How could a small helical protein grip a surface where greasy side chains lay among lysines and arginines? That was the problem posed by this largely helical site on a globin from Alphaproteobacteria: a partner had to cover the nonpolar patches while accommodating the charges around them. Nothing here was measured at the bench; all structures and binding effects were computational predictions.

The target sequence was: MTPDQIRLVQDSFREVVPIRAAAAALFYERLFAIDGNLRALFPVRDMTKQGAKLMASLGFVVHGLDRADTILPIVRELAKRHVGYGVEEHHYPIVGQALIETLAAGLGPAFTPAVREAWAAAYGLLASVMITAAREVQLAA

The starting design, a 74-residue minibinder that met the target with two helices, was: NNPPDVFNLSFFKEVYKFLKKLKKDLKEKLKNSKENGDLSEDERKWIKKIIELIDDMLEFVAELIKEEEEELKQ

Modelled complex:
């Protein structure tokens, strides 16, 4: 990612925070619309608390994009826990699509092509780190 | 059946620690820029907006941590 792309992600995320509860709800709606089988990974039916945790975690990653070495160990541990709950590599593109659709709806005209490309790049980096960490767990087993 | 615990207490404590440090670093950057002028007006304005966001997130994450700690006591 370029410094300009990092700034675009951080600036646009600031606009999502006031609507974070609605954004999280829409994210899970989009996620399950893309692949309904993913609902089995979320046995709790009240997704409000899960959505709050998701938005806090996303904010952490977004504001760590320019400090990647600092957040990398934490992101890797997060990815390893996902394996224990049944998350697989093919799930990460589905999550990415749901995220982009959510941001498009939540940001409206502010979700310009440049902002969209910056978020796609940010998510691509995150997914790569998480998939790499997940593979380490699976190989050690 | 154990509930999913992808976002556990330890994780959010690390998130809180990271955000506190980031806020401190950004506030120092703003303070120093007033003395040496190394930041444009647009850059300072952007950093102030990020600090406001971090304050909101710190409050939000602190609530999550408190809820998780209360759940562990039960």
């Amino acid at each position: 990612m370029t410094p300009d792309q990092i700034r675009l992600v951080q600036d646009s995320f600031r606009e999502v925070v006031p609507i974070r509860a609605a954004a999280a709800a829409l994210f899970y709606e989009r996620l399950f619309a893309i692949d309904g089988n993913l609902r089995a990974l979320f046995p709790v039916r009240d997704m409000t608390k899960q959505g709050a945790k998701l938005m806090a975690s996303l904010g952490f990653v977004v504001h760590g994009l320019d400090r990647a070495d600092t957040i990398l160990p934490i992101v890797r541990e997060l990815a390893k826990r996902h394996v224990g709950y049944g998350v697989e590599e093919h799930h990460y593109p589905i999550v990415g699509q749901a995220l982009i659709e959510t941001l498009a709806a939540g940001l409206g005209p502010a979700f310009t092509p440049a902002v969209r490309e910056a978020w796609a790049a940010a998510y691509g980096l995150l997914a790569s780190v998480m998939i790499t960490a997940a593979r380490e767990v699976q190989l050690a087993a | 059946n154990n509930p999913p615990d992808v976002f556990n207490l330890s994780f959010f404590k690390e998130v809180y620690k990271f955000l506190k440090k980031l806020k401190k670093d950004l506030k120092e950057k703003l303070k120093n820029s007033k003395e040496n002028g190394d930041l444009s007006e647009d850059e300072r304005k952007w950093i102030k907006k990020i600090i406001e966001l971090i304050d909101d997130m710190l409050e939000f994450v602190a609530e999550l941590i408190k809820e998780e700690e209360e759940e562990l006591k039960q």

Each variant was built on the best design so far, the incumbent, and compared with it.

## Variant 1: F7→E

We began in the binder's first helix, where F7 nestled against target K53, L54, S57 and L78. With F7→E, predicted affinity fell sharply, and no reliable pose emerged. Glutamate probably could not replace the broad nonpolar face of the ring, even with a target lysine nearby.

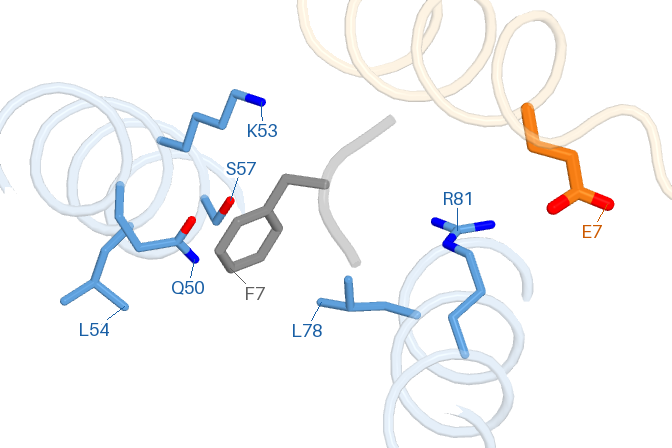
F7→E is overlaid on the earlier pose, with the old side chain gray, the new one orange, and target residues including K53, L54, S57 and L78 blue. Throughout, dashed lines are the polar contacts of just the one model drawn; the text counts only contacts that most of the models share.

## Variant 2: P4→I + K49→L

Binder P4 rested on target Y85, while binder K49 lay against target R14, bringing like charges together. P4→I + K49→L was predicted to weaken binding greatly and left the binder's placement uncertain. Any relief from repulsion was apparently outweighed, though either mutation could have been responsible.

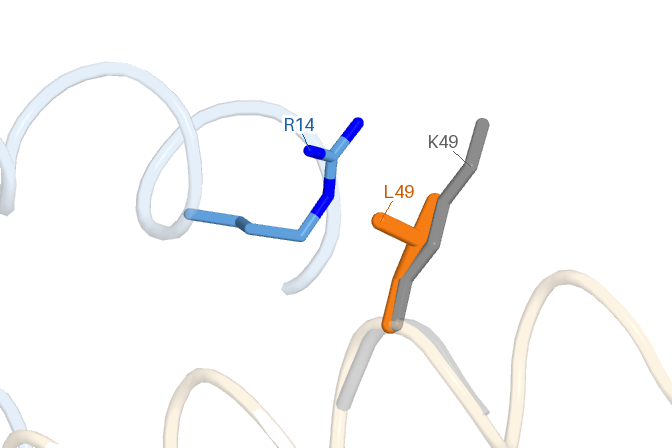
K49→L is shown beside target R14, superimposed on the earlier pose.

## Variant 3: V6→E + E68→S

V6→E + E68→S changed a valine touching target H82 and Y85, and a glutamate forming salt bridges with target K49 and K53. Predicted binding was greatly reduced. There was no dependable structure to inspect, but serine could not have kept those ion pairs, which may explain part of the loss.

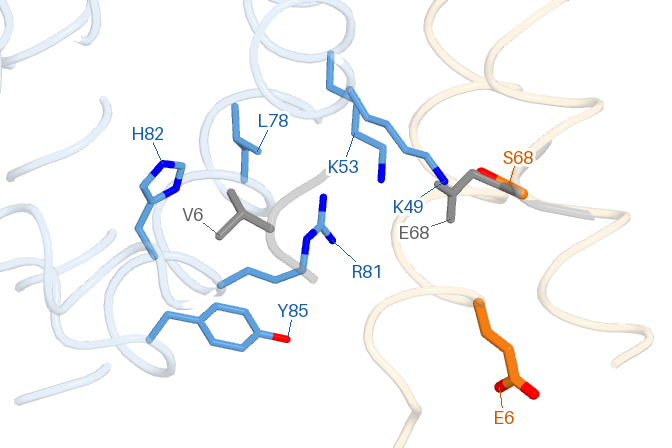
V6→E + E68→S is mapped onto the earlier pose near target K49, K53, H82 and Y85.

## Variant 4: V6→A + F18→T

Binder F18 spread across target F60, H63, G64, R67, T70 and I71. V6→A + F18→T shrank both this residue and the valine beside target H82 and Y85. Predicted affinity fell, and the binding geometry was unresolved. Lost nonpolar surface seemed a likely cause, at either position or both.

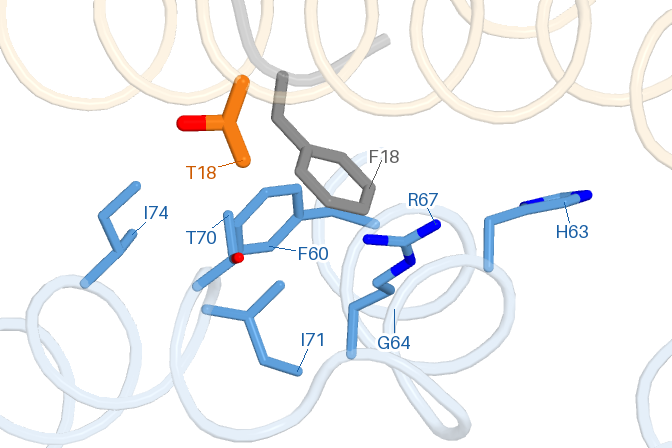
F18→T is shown among target F60, H63, R67, T70 and I71.

## Variant 5: F11→L + F18→M + F60→L + E68→S

In the binder's first helix, F11 touched target S57, F60, I74 and L78, and F18 covered the patch around target H63. In the second, binder F60 met target R20, A52, M55 and A56, and E68 paired with target K49 and K53. F11→L + F18→M + F60→L + E68→S greatly reduced predicted binding, with no convincing pose. The replacements for the rings were still hydrophobic, so shape may have mattered, but the removed charge was an equally possible cause.

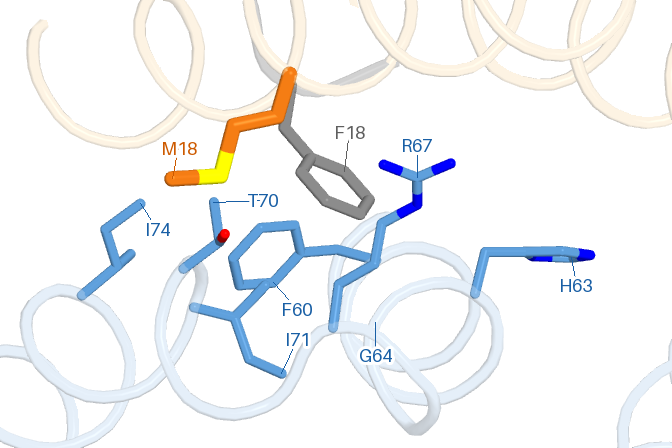
F18→M is laid over the earlier pose beside target F60, H63 and I71.

## Variant 6: V15→P + D56→E

Binder V15 leaned on target F60, whereas binder D56 had no lasting partner. After V15→P + D56→E, predicted affinity fell steeply and the complex was poorly defined. Proline was the natural suspect, since it lacks the backbone hydrogen that a helix uses for hydrogen bonding, although it was not tested alone.

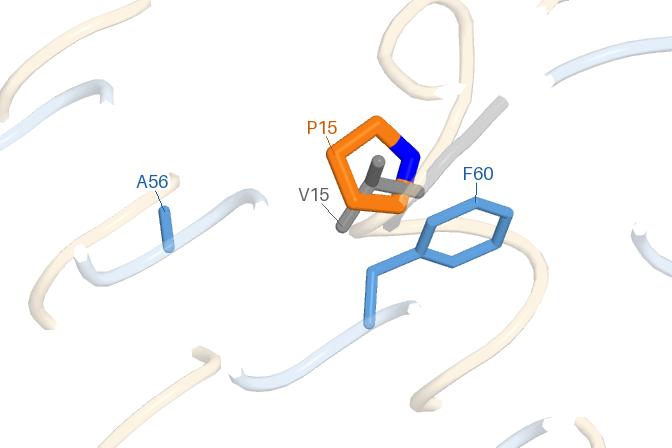
V15→P is superimposed on the earlier pose next to target A56 and F60.

## Variant 7: F7→D

F7→D returned to the ring lying against target K53, L54, S57 and L78. This mutation was predicted to weaken binding severely, and the binder could not be placed with confidence. Both acidic replacements had now fared alike, suggesting that this leucine-lined patch preferred a nonpolar ring to a carboxylate, which is costly to remove from water.

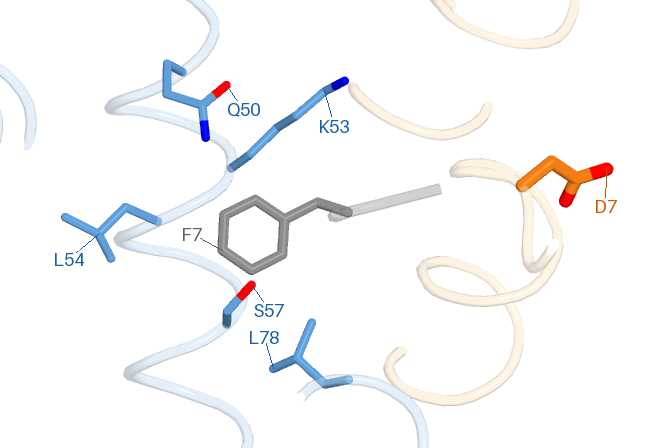
F7→D is drawn on the earlier pose with target K53, L54, S57 and L78.

## Variant 8: P3→A + P4→L + F12→I + K49→Y

Binder P3 grazed target Y85 and P4 rested on it; binder F12 touched target K53 and A56, and binder K49 met target R14. With P3→A + P4→L + F12→I + K49→Y, predicted binding was greatly reduced. No trustworthy pose remained to explain why, and the starting design was still the incumbent.

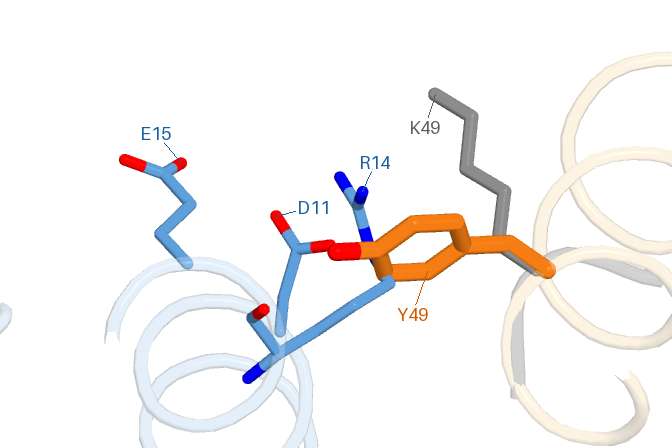
K49→Y is overlaid on the earlier pose near target D11, R14 and E15.

## Variant 9: D56→Y

D56→Y replaced a second-helix aspartate that made no consistent contact with the target. Predicted binding was improved, and this variant became the incumbent. The tyrosine lay against target V17 and R20 and hydrogen-bonded to the arginine, while binder F60 lost touch with target M55. A longer side chain probably helped by reaching surface that aspartate had left unused.

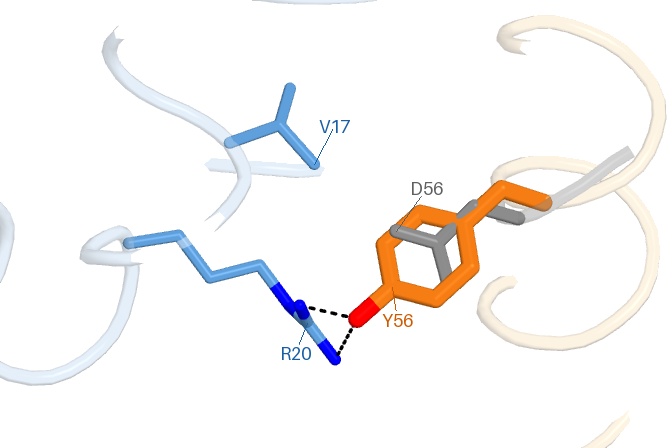
D56→Y is shown with target V17 and R20.

## Variant 10: P4→E + Y56→K + F60→L + E67→D

P4→E + Y56→K + F60→L + E67→D replaced that new tyrosine, along with the proline on target Y85, the phenylalanine on target R20, A52 and A56, and a glutamate brushing target K49. Predicted affinity rose, and all four mutations were carried forward.

The contacts did not explain the gain. Binder E4 and D67 had no steady partners, L60 kept only target R20, and K56 put a positive charge near that same arginine. Binder D5 also lost its backbone hydrogen bond to target Y85.

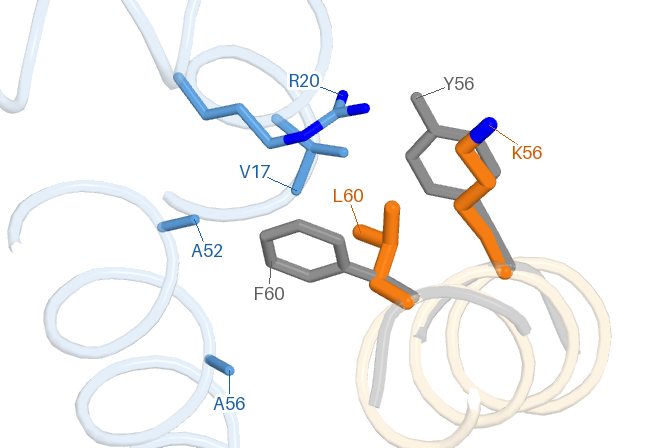
Y56→K + F60→L is shown against target V17, R20, A52 and A56.

## Variant 11: N8→I + E68→Q

In the new incumbent, N8 touched target R81, and E68 still paired with target K49 and K53. N8→I + E68→Q greatly reduced predicted binding, leaving no credible pose. Glutamine has roughly glutamate's shape without its charge, so lost salt bridges were a plausible cause, though the isoleucine could also have contributed.

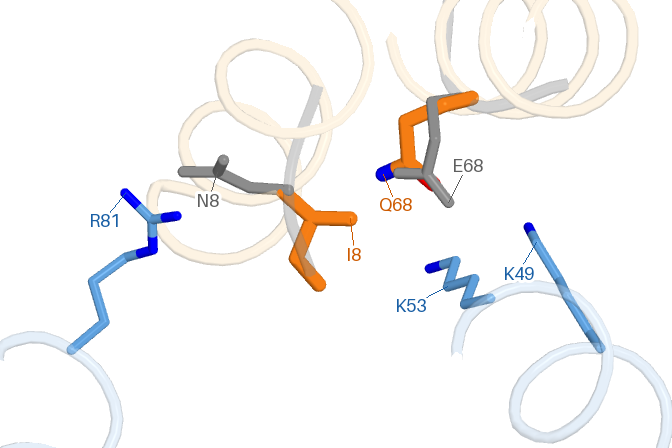
N8→I + E68→Q is placed on the earlier pose with target K49, K53 and R81.

## Variant 12: F11→Y

F11→Y added a hydroxyl to the ring that sat among target S57, F60, I74 and L78. Predicted affinity fell sharply, and the binder's position became uncertain. An enclosed hydroxyl needs a well-placed hydrogen-bond partner, and in this incumbent it may have been unable to reach one.

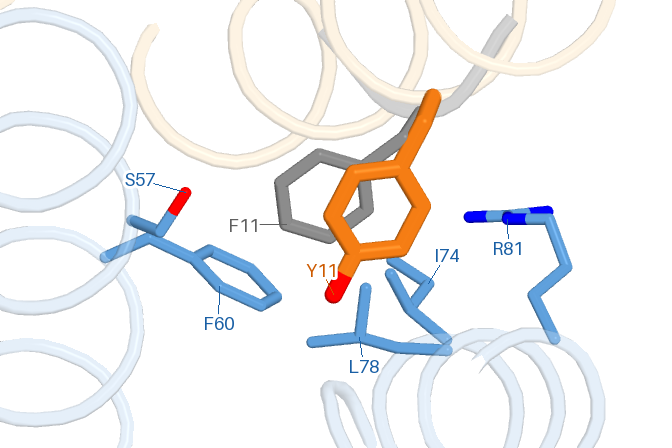
F11→Y is superimposed on the earlier pose amid target S57, F60, I74 and L78.

## Variant 13: V6→K

V6→K exchanged the valine against target H82 and Y85 for a long, charged side chain. It was predicted to weaken binding greatly, and no reliable arrangement was found. This particular incumbent may have depended on the valine's packing to hold the start of its first helix in place.

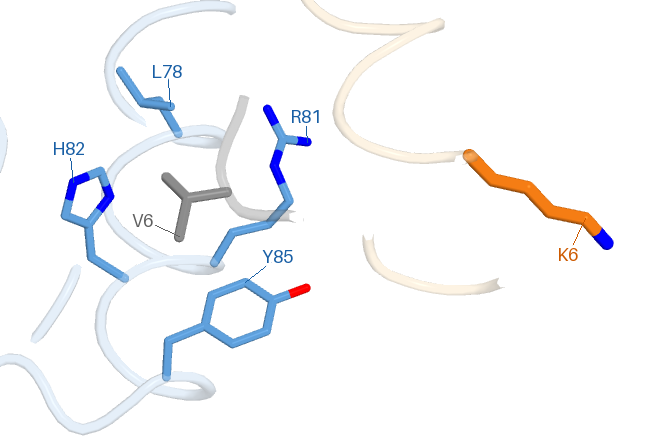
V6→K is mapped onto the earlier pose near target R81, H82 and Y85.

## Variant 14: E14→K + M57→N

Binder E14 lay against target I74, and binder M57 against target G59. E14→K + M57→N improved predicted binding and gave us a new incumbent.

K14 kept the contact with target I74 and added a salt bridge to target E77, while N57 touched target G59 and H63. Binder L19 and L22 also reached H63, and L53 reached target F13. Binder K56 no longer crowded the charge of target R20, although F7 lost target L54. The new ion pair was an appealing explanation, but its effect could not be separated from that of the asparagine.

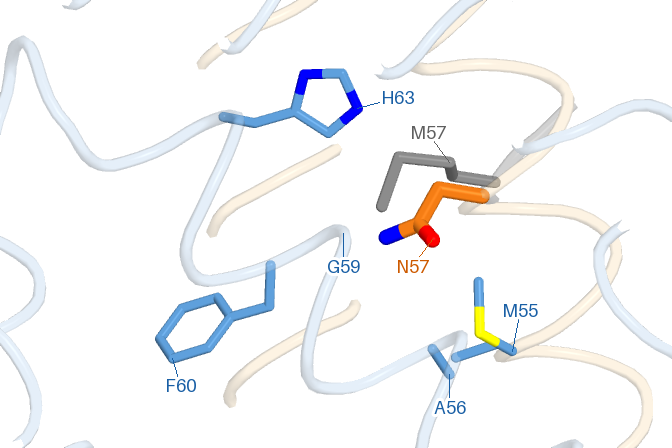
M57→N is shown near target A56, G59, F60 and H63.

## Variant 15: F12→Y + L64→Y

F12→Y + L64→Y altered two binder residues that touched target K53, with L64 also contacting target A52. Predicted binding was greatly reduced. The modelled binder adopted a different pose, in which Y12 rested on target P109 and hydrogen-bonded to its backbone, while Y64 found no steady partner. One or both tyrosines probably fitted the original site poorly.

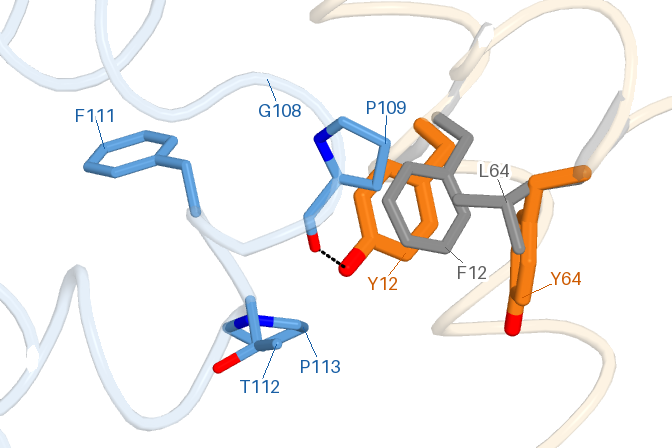
F12→Y + L64→Y is shown with the old binder laid onto the new pose, alongside target G108, P109 and F111.

## Variant 16: P3→E + L53→V

Binder P3 had no regular contact at this stage, while L53 sat among target F13, R14, V17 and H63. With P3→E + L53→V, predicted affinity rose, and both mutations were kept.

The smaller valine gave up only target V17, and E3 just brushed target R81. Backbone hydrogen bonds appeared from binder E4 to target Y85 and from binder K56 to target R20, while L19 and N57 let go of target H63. A subtle resettling of the helices may have produced the gain.

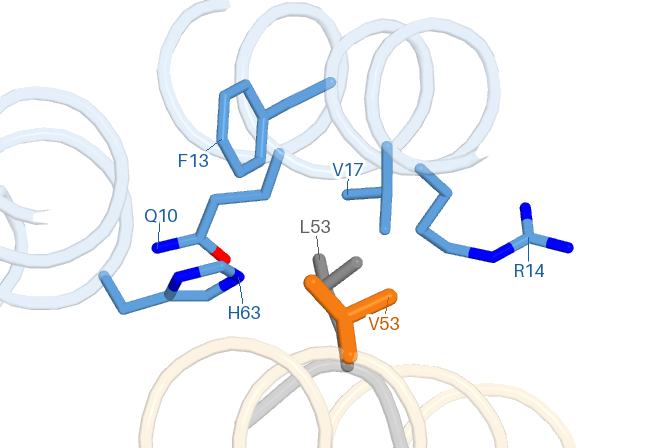
L53→V is shown among target F13, R14, V17 and H63.

## Variant 17: D42→E + L64→I

D42→E + L64→I changed an aspartate with no stable target contact and the leucine on target A52 and K53. Predicted binding was essentially unchanged, so the incumbent stayed. E42 remained unengaged and I64 kept the leucine's partners, suggesting tolerance for a similar aliphatic shape. Binder W46 gained a hydrogen bond to target D11, perhaps offsetting the lost salt bridge between binder E68 and target K49.

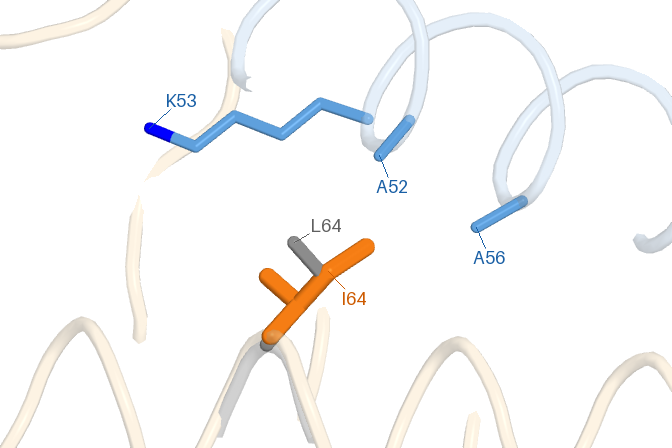
L64→I is shown beside target A52, K53 and A56.

## Variant 18: V6→K + F11→Y

V6→K + F11→Y combined two mutations we had met separately. Binder V6 touched target H82 and Y85 and made a backbone hydrogen bond to target R81, while F11 still lay among target S57, F60, I74 and L78. The pair was predicted to strengthen binding, and this variant became the incumbent.

Y11 hydrogen-bonded to target S57 and stayed against I74 and L78, whereas K6 had no lasting contact. Binder F7 gained target E77 and R81. Binder E4 lost its backbone hydrogen bond to target Y85, and D5 its links to target K53 and R81.

Each mutation alone had sharply reduced predicted binding in an earlier incumbent. Perhaps releasing the start of the helix let the hydroxyl find its partner, or perhaps the intervening mutations had made room for both.

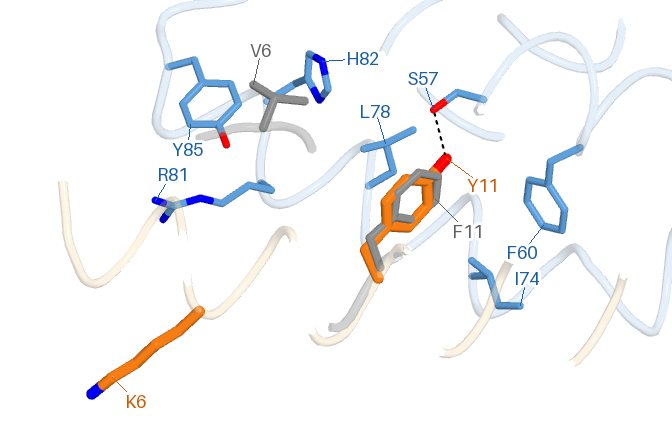
V6→K + F11→Y is shown with target S57, I74, L78, H82 and Y85.

## The resulting design

That last variant was the best overall, with a confidently modelled interface and predicted binding greatly improved over the start. It carried P3→E + P4→E + V6→K + F11→Y + E14→K + L53→V + D56→K + M57→N + F60→L + E67→D.

Its sequence was: NNEEDKFNLSYFKKVYKFLKKLKKDLKEKLKNSKENGDLSEDERKWIKKIIEVIDKNLELVAELIKDEEEELKQ

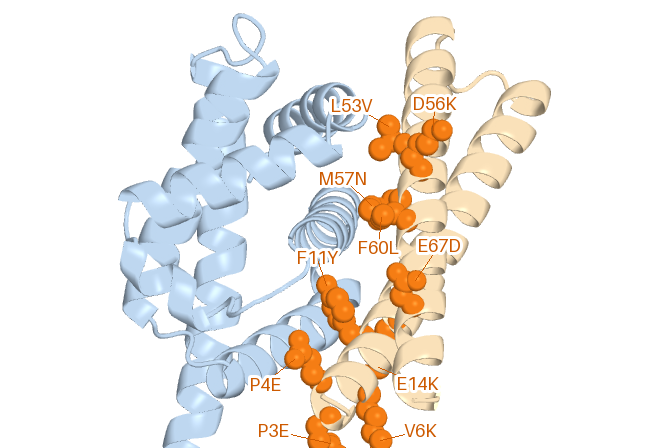
The whole final complex is shown with the target pale blue, the binder pale orange, and side chains that differ from the start as orange spheres.

So what did this target want? The predictions favored an aromatic face on the binder's first helix: F7 against target L78, a ring at position 11 against target I74 and L78, and F18 across target F60 and H63, supported by nonpolar V15 and L22. On the second helix, they accepted modest aliphatic side chains at 53, 60 and 64 and asparagine at 57, and favored a long side chain at 56 reaching target V17 and R20.

Around this core, the favored design paired opposite charges: binder E4, K14, D25, D67 and E68 met target R45, E77, R67, K49 and K53, respectively, although none of these pairs was tested alone.

The predictions argued most clearly against acids at binder position 7. Less directly, they disfavored proline at 15, losing the ring at 18, neutralizing 68, and tyrosines at both 12 and 64. Lysine at 6 and tyrosine at 11 were favored only together and in the later background, where the hydroxyl reached target S57.